The target was attacin-A-like isoform X1 from Anastrepha, named for a family of insect antibacterial proteins; the sequence used may represent only one domain. The site lay mainly across its strands, where aromatic and aliphatic side chains were interspersed with serines and threonines, and extended onto neighbouring loops. The binder was a 125-residue nanobody, numbered sequentially along its chain.

The target sequence was: MHWFTTTEAGNGTRAEASKKIGNEKVNMTAGAFIASNATMGEGCTGIFAEVNAHGQGFSVQRIIMHNFGTTLTGGFHASIFNNKTHKFSTFLMYSQTKFISGVSFDHTSSGLSYTHARGHSVSFSASEFPQTNMGIIAVAARANIWSSISSATTLGIAVVVTRHFRGPLAGRYAFGGSLRFSHNF

The starting nanobody was: QVQLVESGGGSVQAGGSLRLSCAASGSTSNILIMGWFRQAPGKEREGVAALPANGRPPYYADSVKGRFTVSLDNAKNTVYLQMNSLKPEDTALYYCAALAYTYDPDDPVQPSAYWGQGTQVTVSA

A model of the two together, with the target as the first chain:
């Protein structure tokens, strides 16, 4: 398990450790992570699990934002195209965040993703927040910039651009970046 | 991505009023809700008030309802906490906080909490 913070990628870091069981066609992964942002704030911790079978998968994740709230996320993804080098997928995710007793927010997201065998990825998504009437589109990319010899340990950098298409912030853009250190036991 | 700076803390006699401010900067377009938390010596941090970015009704803790008012100036990305009828039990370090979502290719939506450094409020009997 490794935990790192960064000042170079901008606004956030995530360190995770996971264990994968099974083969490339049918597998299960479970893990935990610690994440923080680059600003003066407390980070979060989370646990997750994913099962994959024949190009389809389910995931669940629980995030604890210390002294603030919790988020529970469930997701589904399916391969549209997958060879040994390139994978295209569609996904659908739902999450609920509970903040200060009794207040909750729902979020749905769907989109398309591309993943390269070396750990590079790009996604396009659309998100809705019914309680705030917000709609957001996002394009995010990750590059794997370092790997251990076995590829059990990796370092990636990610960037994201978002645009609001509905709600009080319609027409506004936001930008972000992060580092992720991962170790697969 | 979001930086929060509080101001307006200080000392006041019971029954008095204070107004806290929290200015947000950085990638503020992703902020979904902003709020105030407080932590008294020897106690855990608790939520005080929260205001969703879209103007939906604010939330207040029971201990402050009717005395505290939260408001938002979207043009300045600043949230305010007007504290009236202050009591000695309101003495605490007050933190501004924001919930924002980040988008990651592997987890397109990831909530994050951002905190200010806190501003002290002291209410004397």

All structures, and all judgements of whether binding rose, fell or held, were computed rather than measured. Each mutant was built from and compared with the best design so far, termed the working design.

The first mutant combined Pro105→Leu and Val109→Pro in CDR3, and its predicted affinity rose. Leu105 stayed against the target's Ala140, Ala141 and Arg142, exchanging Ser121 for Ala158. Pro109 kept the valine's contact with target His107 and added Phe91 and Ser109. Broader nonpolar contact may explain the gain, and both substitutions were carried forward.

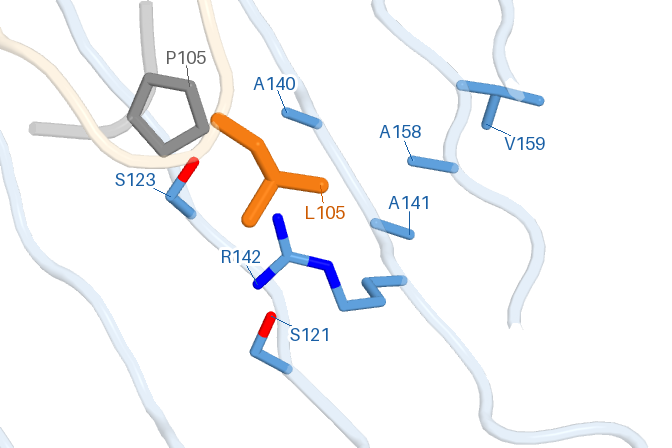
Pro105→Leu is shown near target Ala140, Arg142 and Ala158, with the old side chain gray, the new one orange and target residues blue. Only one of the repeated predictions is pictured each time, with dashes for its possible hydrogen bonds; the description keeps to bonds found in a majority of the models.

Against this working design, Leu99→Thr with Leu105→Ser lost heavily on predicted affinity. In CDR3, Thr99 gave up the target's Met65 and Thr97, although it reached Phe99. Ser105 hydrogen-bonded to target Ser121 but left Arg142 and Ala158. The new polar contact apparently could not compensate for removing the leucines.

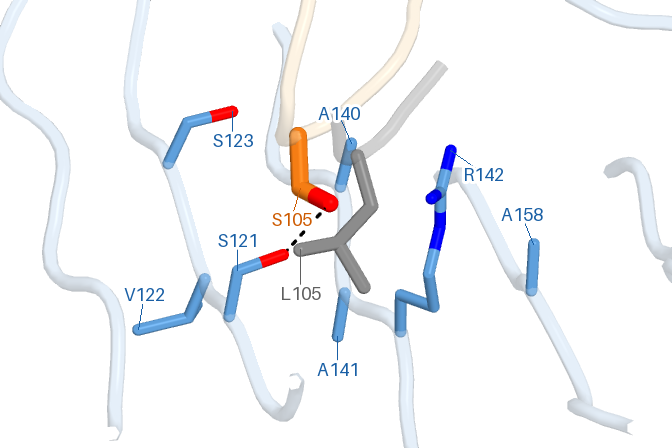
Leu105→Ser is shown with target Ser121, Ala140 and Ala158.

As far as modelled binding went, Tyr101→Asp, Asp107→Thr and Pro109→Val together were strongly detrimental. Tyr101 had hydrogen-bonded to the target's Ser95 and Thr97 while lying against His107 and Phe129, whereas the short, charged aspartate only grazed the surface. Val109 retained just target His107, and position 107 contributed little with either side chain.

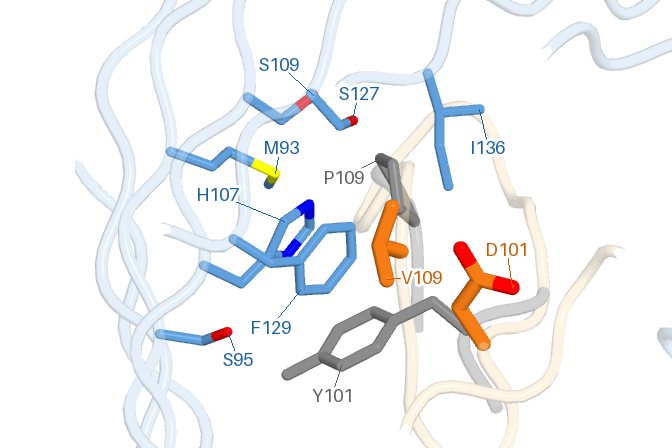
Pro109→Val and Tyr101→Asp are shown with target Ser95, His107, Ser109 and Phe129.

Pro57→Lys in CDR2, with Thr102→Ile and Asp107→Gly in CDR3, was predicted to favor complex formation. Direct contacts did not explain this, since none of the three positions engaged the target appreciably before or after. Elsewhere, binder Tyr103 gained a hydrogen bond to target Ser127, and the Ala113 backbone one to target Asn37, perhaps because the loop settled differently. This mutant became the working design.

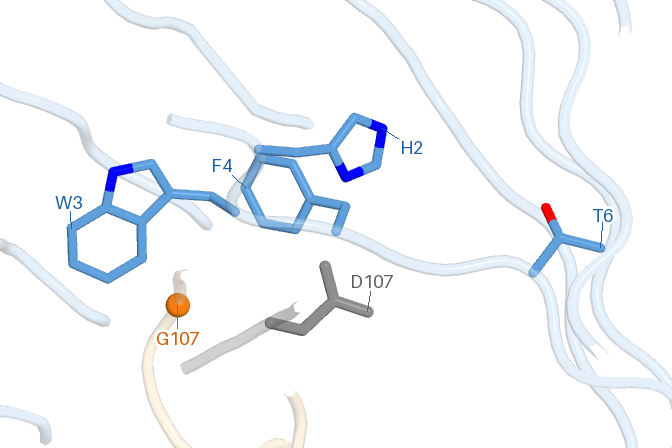
Asp107→Gly is shown with target His2, Trp3 and Phe4.

With Tyr101→Leu and Asp104→Glu, predicted affinity fell. Leucine preserved contact with target Phe129 but lost His107 and, lacking a hydroxyl, the hydrogen bonds to Ser95 and Thr97. Position 104 went from marginal contact with target Arg142 to no steady partner. Hydrophobicity alone therefore seemed insufficient at position 101.

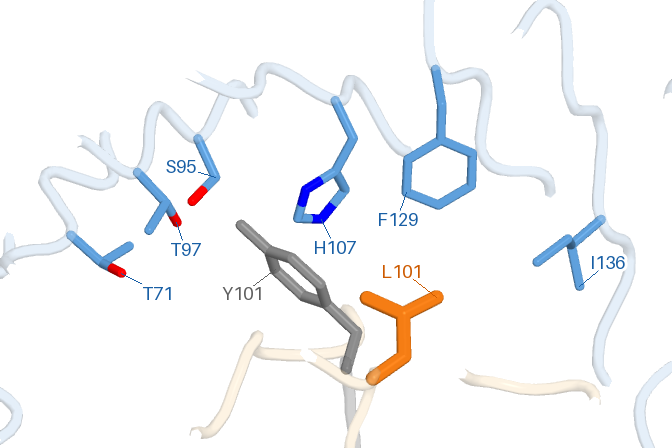
Tyr101→Leu is shown with target Ser95, Thr97, His107 and Phe129.

The mutant carrying Ser29→Gly, Leu99→Ile and Ser112→Gly fell far behind the working design in predicted affinity. In CDR1, Gly29 preserved the backbone hydrogen bond to target His164. Ile99, however, exchanged the target's Met65 for Phe99, and Gly112 lost the serine's hydrogen bond to target Asn37. Branching near the backbone at position 99 and added glycine flexibility could both have contributed.

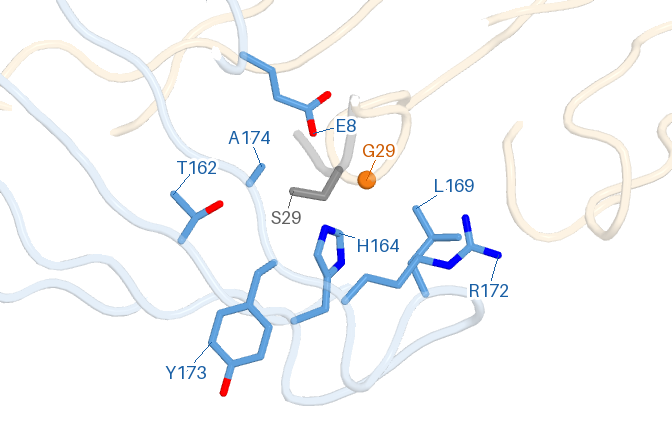
Ser29→Gly is shown with target His164, Arg172 and Tyr173.

Ile31→Met with Pro111→Ile was detrimental to computed binding. Position 31 in CDR1 only brushed target Met134 in either form. In CDR3, Pro111 had rested against the target's Ile63, Met65 and Thr71, but isoleucine moved to Phe105. Binder Tyr101, Gln110 and Ala113 also lost hydrogen bonds, suggesting that the proline had helped to position the loop.

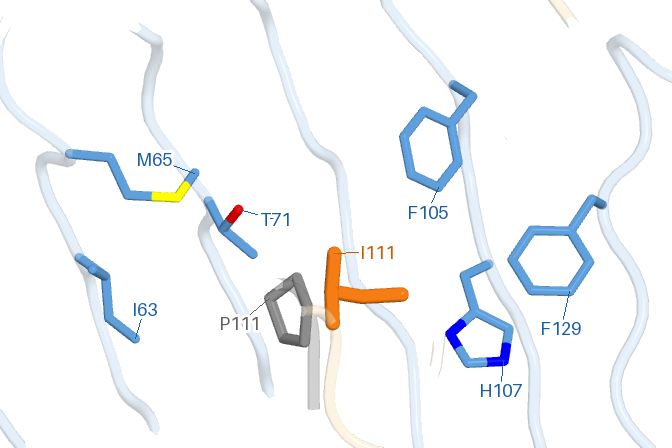
Pro111→Ile is shown with target Ile63, Met65, Thr71 and Phe105.

Ala53→Val with Asp106→Arg likely left complex formation unaffected, according to the model. Position 53 remained at the margin of the CDR2 contact. Arg106, replacing a scarcely engaged aspartate, formed a salt bridge with target Glu16 but also lay against the like-charged Arg14, so attraction and repulsion may have cancelled. Neither substitution was retained.

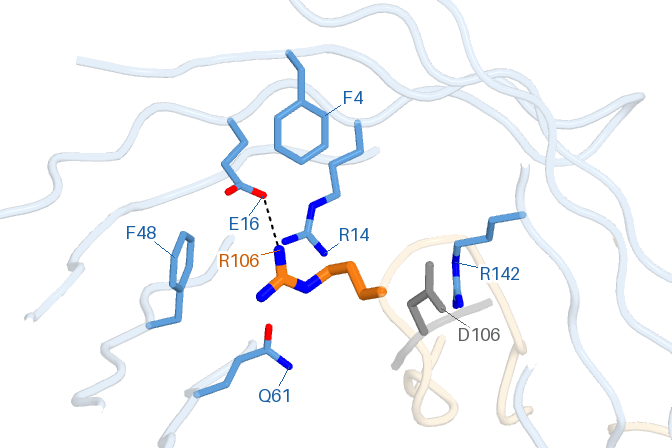
Asp106→Arg is shown near target Arg14 and Glu16, with the old binder laid onto the new pose.

Predicted affinity dropped sharply with Ala98→Ser, Tyr101→His and Ala113→Ile, all in CDR3. Although aromatic, His101 kept only target Phe129 among the tyrosine's partners, much as leucine had. Ile113 still contacted the target's Met65 and Phe68 but lost the backbone hydrogen bond to Asn37. Position 98 had been peripheral from the outset.

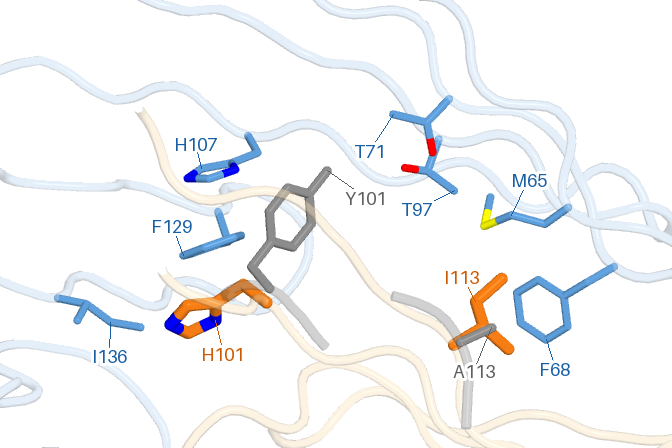
Tyr101→His and Ala113→Ile are shown with target Met65, Phe68, Thr97 and Phe129.

Relative to the working design, the Pro52→Asn, Tyr59→Leu and Pro108→Asn mutant lost by a wide margin on predicted affinity. In CDR2, Asn52 left target Phe105 for Thr132, and Leu59 kept target Val103 but not Ile100. Asn108 retained target Met93 without Trp3. Binder Tyr101 also lost its hydrogen bonds, so the disturbance apparently spread beyond the substituted positions.

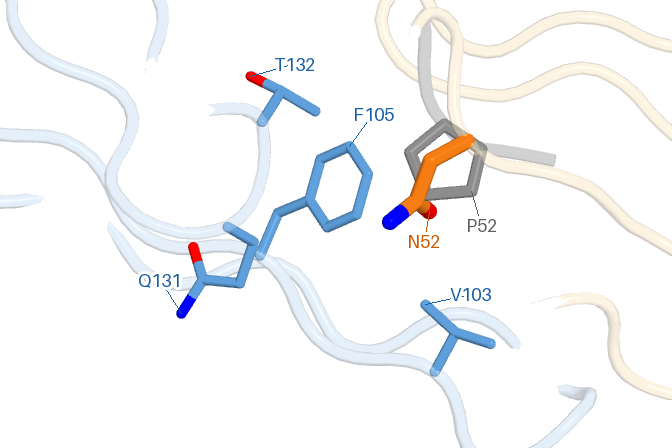
Pro52→Asn is shown with target Val103, Phe105 and Thr132.

For modelled binding, Leu105→Pro with Pro108→His was beneficial. Leu105 had by then retained only slight contact, and the restored proline sat against target Ala158. His108 kept target Met93 and exchanged Trp3 for Phe91, a plausible partner for its ring. The backbones of binder Asp106 and Gly107 also gained hydrogen bonds to target Ser123 and Ser125, respectively, suggesting a closer fit against that strand. Both substitutions entered the working design.

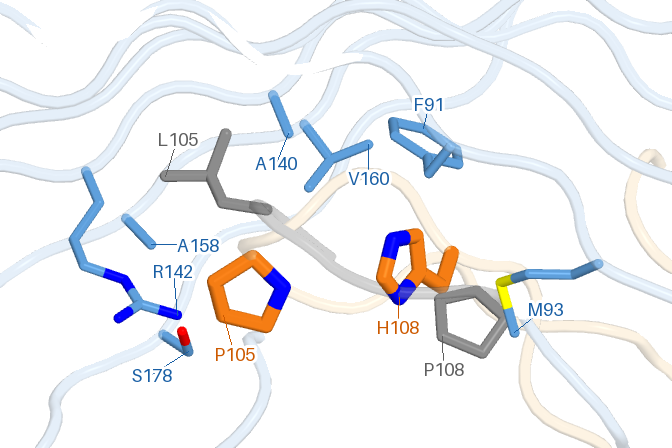
Leu105→Pro and Pro108→His are shown with target Phe91, Met93 and Ala158.

Ser29→Leu with Asp106→Gly was expected to leave complex formation essentially unchanged. Leu29 traded the backbone hydrogen bond to target His164 for contact with Leu169 and Arg172. Gly106 lost the salt bridge to target Arg142 but kept its backbone bond to Ser123. Either the salt bridge mattered little or the changes offset one another, and the working design stood.

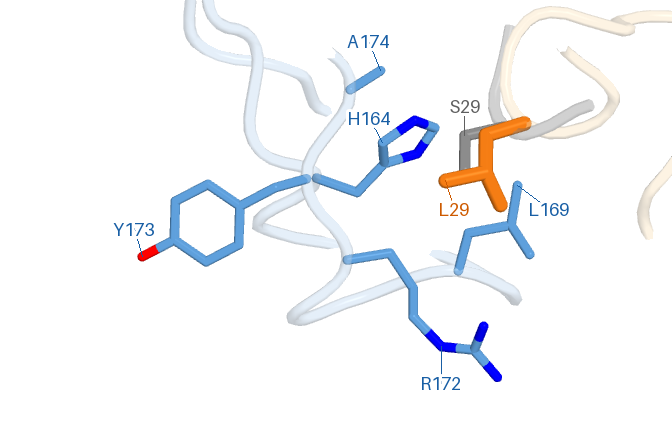
Ser29→Leu is shown with target His164, Leu169 and Arg172.

When Ser29→Leu was instead paired with Ala113→Pro, predicted affinity stayed level. Leu29 now kept the bond to target His164 while touching Leu169, Arg172 and Ala174, and Pro113 reproduced the alanine's contacts with target Asn37, Met65 and Phe68. The added CDR1 contact brought no evident benefit, and neither change was kept.

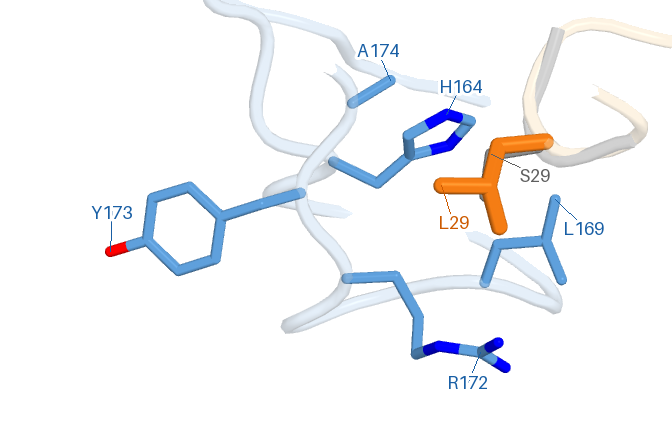
Ser29→Leu is shown with target Leu169, Arg172 and Ala174.

The Leu99→Ser and Tyr114→Phe mutant trailed the working design in predicted affinity. Ser99 still touched the target's Phe68 and Phe99 but no longer Met65 or Thr97. Phe114, without the hydroxyl, kept target Asn37 and lost Thr39. Like threonine and isoleucine, serine seemed unable to span the patch that Leu99 covered.

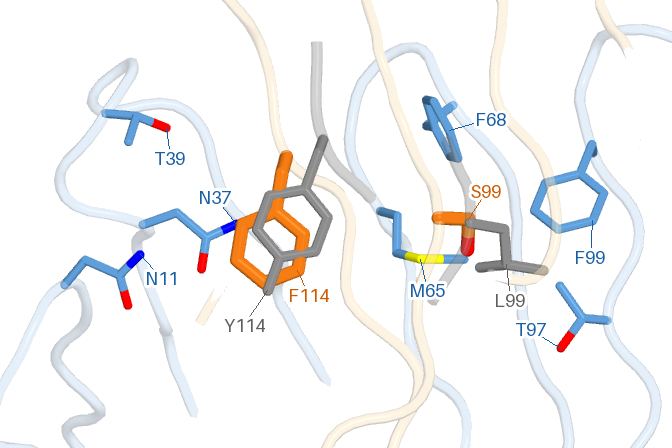
Leu99→Ser and Tyr114→Phe are shown with target Asn37, Thr39, Met65 and Phe68.

Ala53→Val, Gly55→Thr and Pro111→Leu were jointly detrimental to predicted binding. Val53 remained peripheral, and Thr55 gave CDR2 a new contact with target Thr132. Leu111, however, abandoned the target's Ile63, Met65 and Thr71 for His107, again suggesting that a larger aliphatic residue could not take the proline's place.

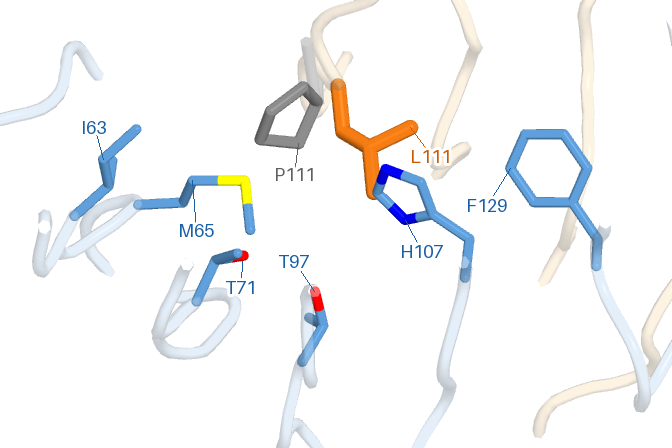
Pro111→Leu is shown with target Ile63, Met65, Thr71 and His107.

Tyr59→Arg, Tyr103→Lys and Asp104→Ser were predicted to disfavor complex formation strongly. Lys103 hydrogen-bonded to the target's Ser109 and Ser127 but lost the tyrosine's contacts with Ile136 and Thr162, probably because its slender, charged side chain covered that surface poorly. Arg59 kept target Val103 but not Ser101, and position 104 stayed marginal. The backbone bonds to target Ser123 and Ser125 also disappeared.

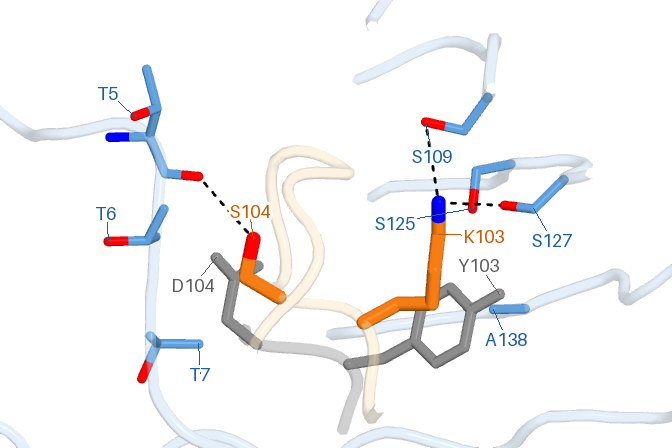
Tyr103→Lys and Asp104→Ser are shown with target Ser109, Ser127 and Ala138.

With Pro111→Ile and Tyr114→His, predicted affinity fell steeply. Ile111 again left the target's Ile63, Met65 and Thr71, and His114 lost target Asn37 and Thr39. Binder Tyr101 also lost its hydrogen bond to target Thr97, consistent with a wider displacement of CDR3.

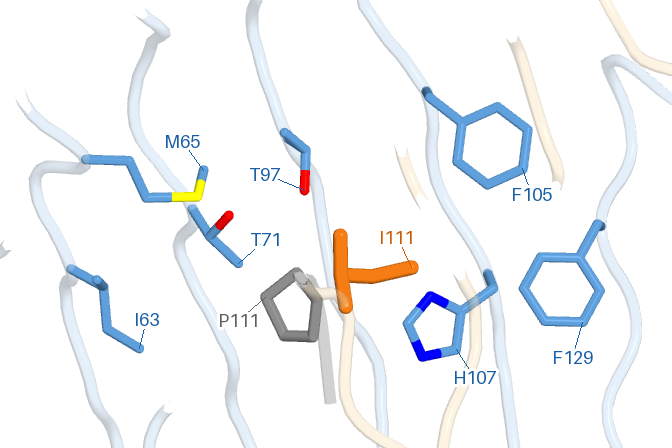
Pro111→Ile is shown with target Ile63, Met65, Thr71 and Phe105.

The best design overall was thus the one obtained with Leu105→Pro and Pro108→His. It differed from the start by Pro57→Lys, Thr102→Ile, Asp107→Gly, Pro108→His and Val109→Pro, and its predicted binding was far better, with a confidently modelled interface.

Its sequence was: QVQLVESGGGSVQAGGSLRLSCAASGSTSNILIMGWFRQAPGKEREGVAALPANGRKPYYADSVKGRFTVSLDNAKNTVYLQMNSLKPEDTALYYCAALAYIYDPDGHPQPSAYWGQGTQVTVSA

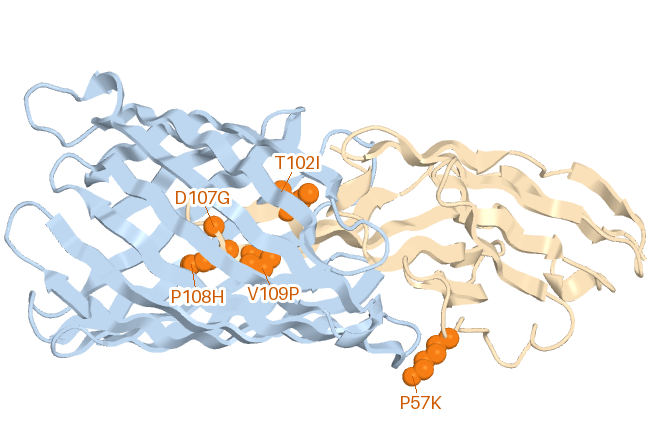
The final complex is shown with the target pale blue, the binder pale orange and side chains differing from the start as orange spheres.

Because substitutions were always tested in combination, preferences at single positions remained inferences. The predictions favored a CDR3 that laid nonpolar and aromatic side chains across the target's strands. Leu99 and Pro111 covered the patch around target Met65, while Tyr101 and Tyr103 each supplied both a broad ring and a hydrogen bond, to target Thr97 and Ser127 respectively. The favored segment from Pro105 to Pro109, including Gly107 and His108, brought its backbone to target Ser123 and Ser125 and its rings to Phe91, Met93, His107 and Ala158. Pro52 against target Phe105, Tyr59 against target Val103, and Tyr114 against target Asn37 and Thr39 supported this core.

Binder positions 29, 53 and 106 appeared more tolerant, and new salt bridges or hydrogen bonds did not by themselves secure a gain. The predictions argued against replacing the interface tyrosines, shortening Leu99 or branching it near the backbone, and substituting a larger aliphatic residue for Pro111.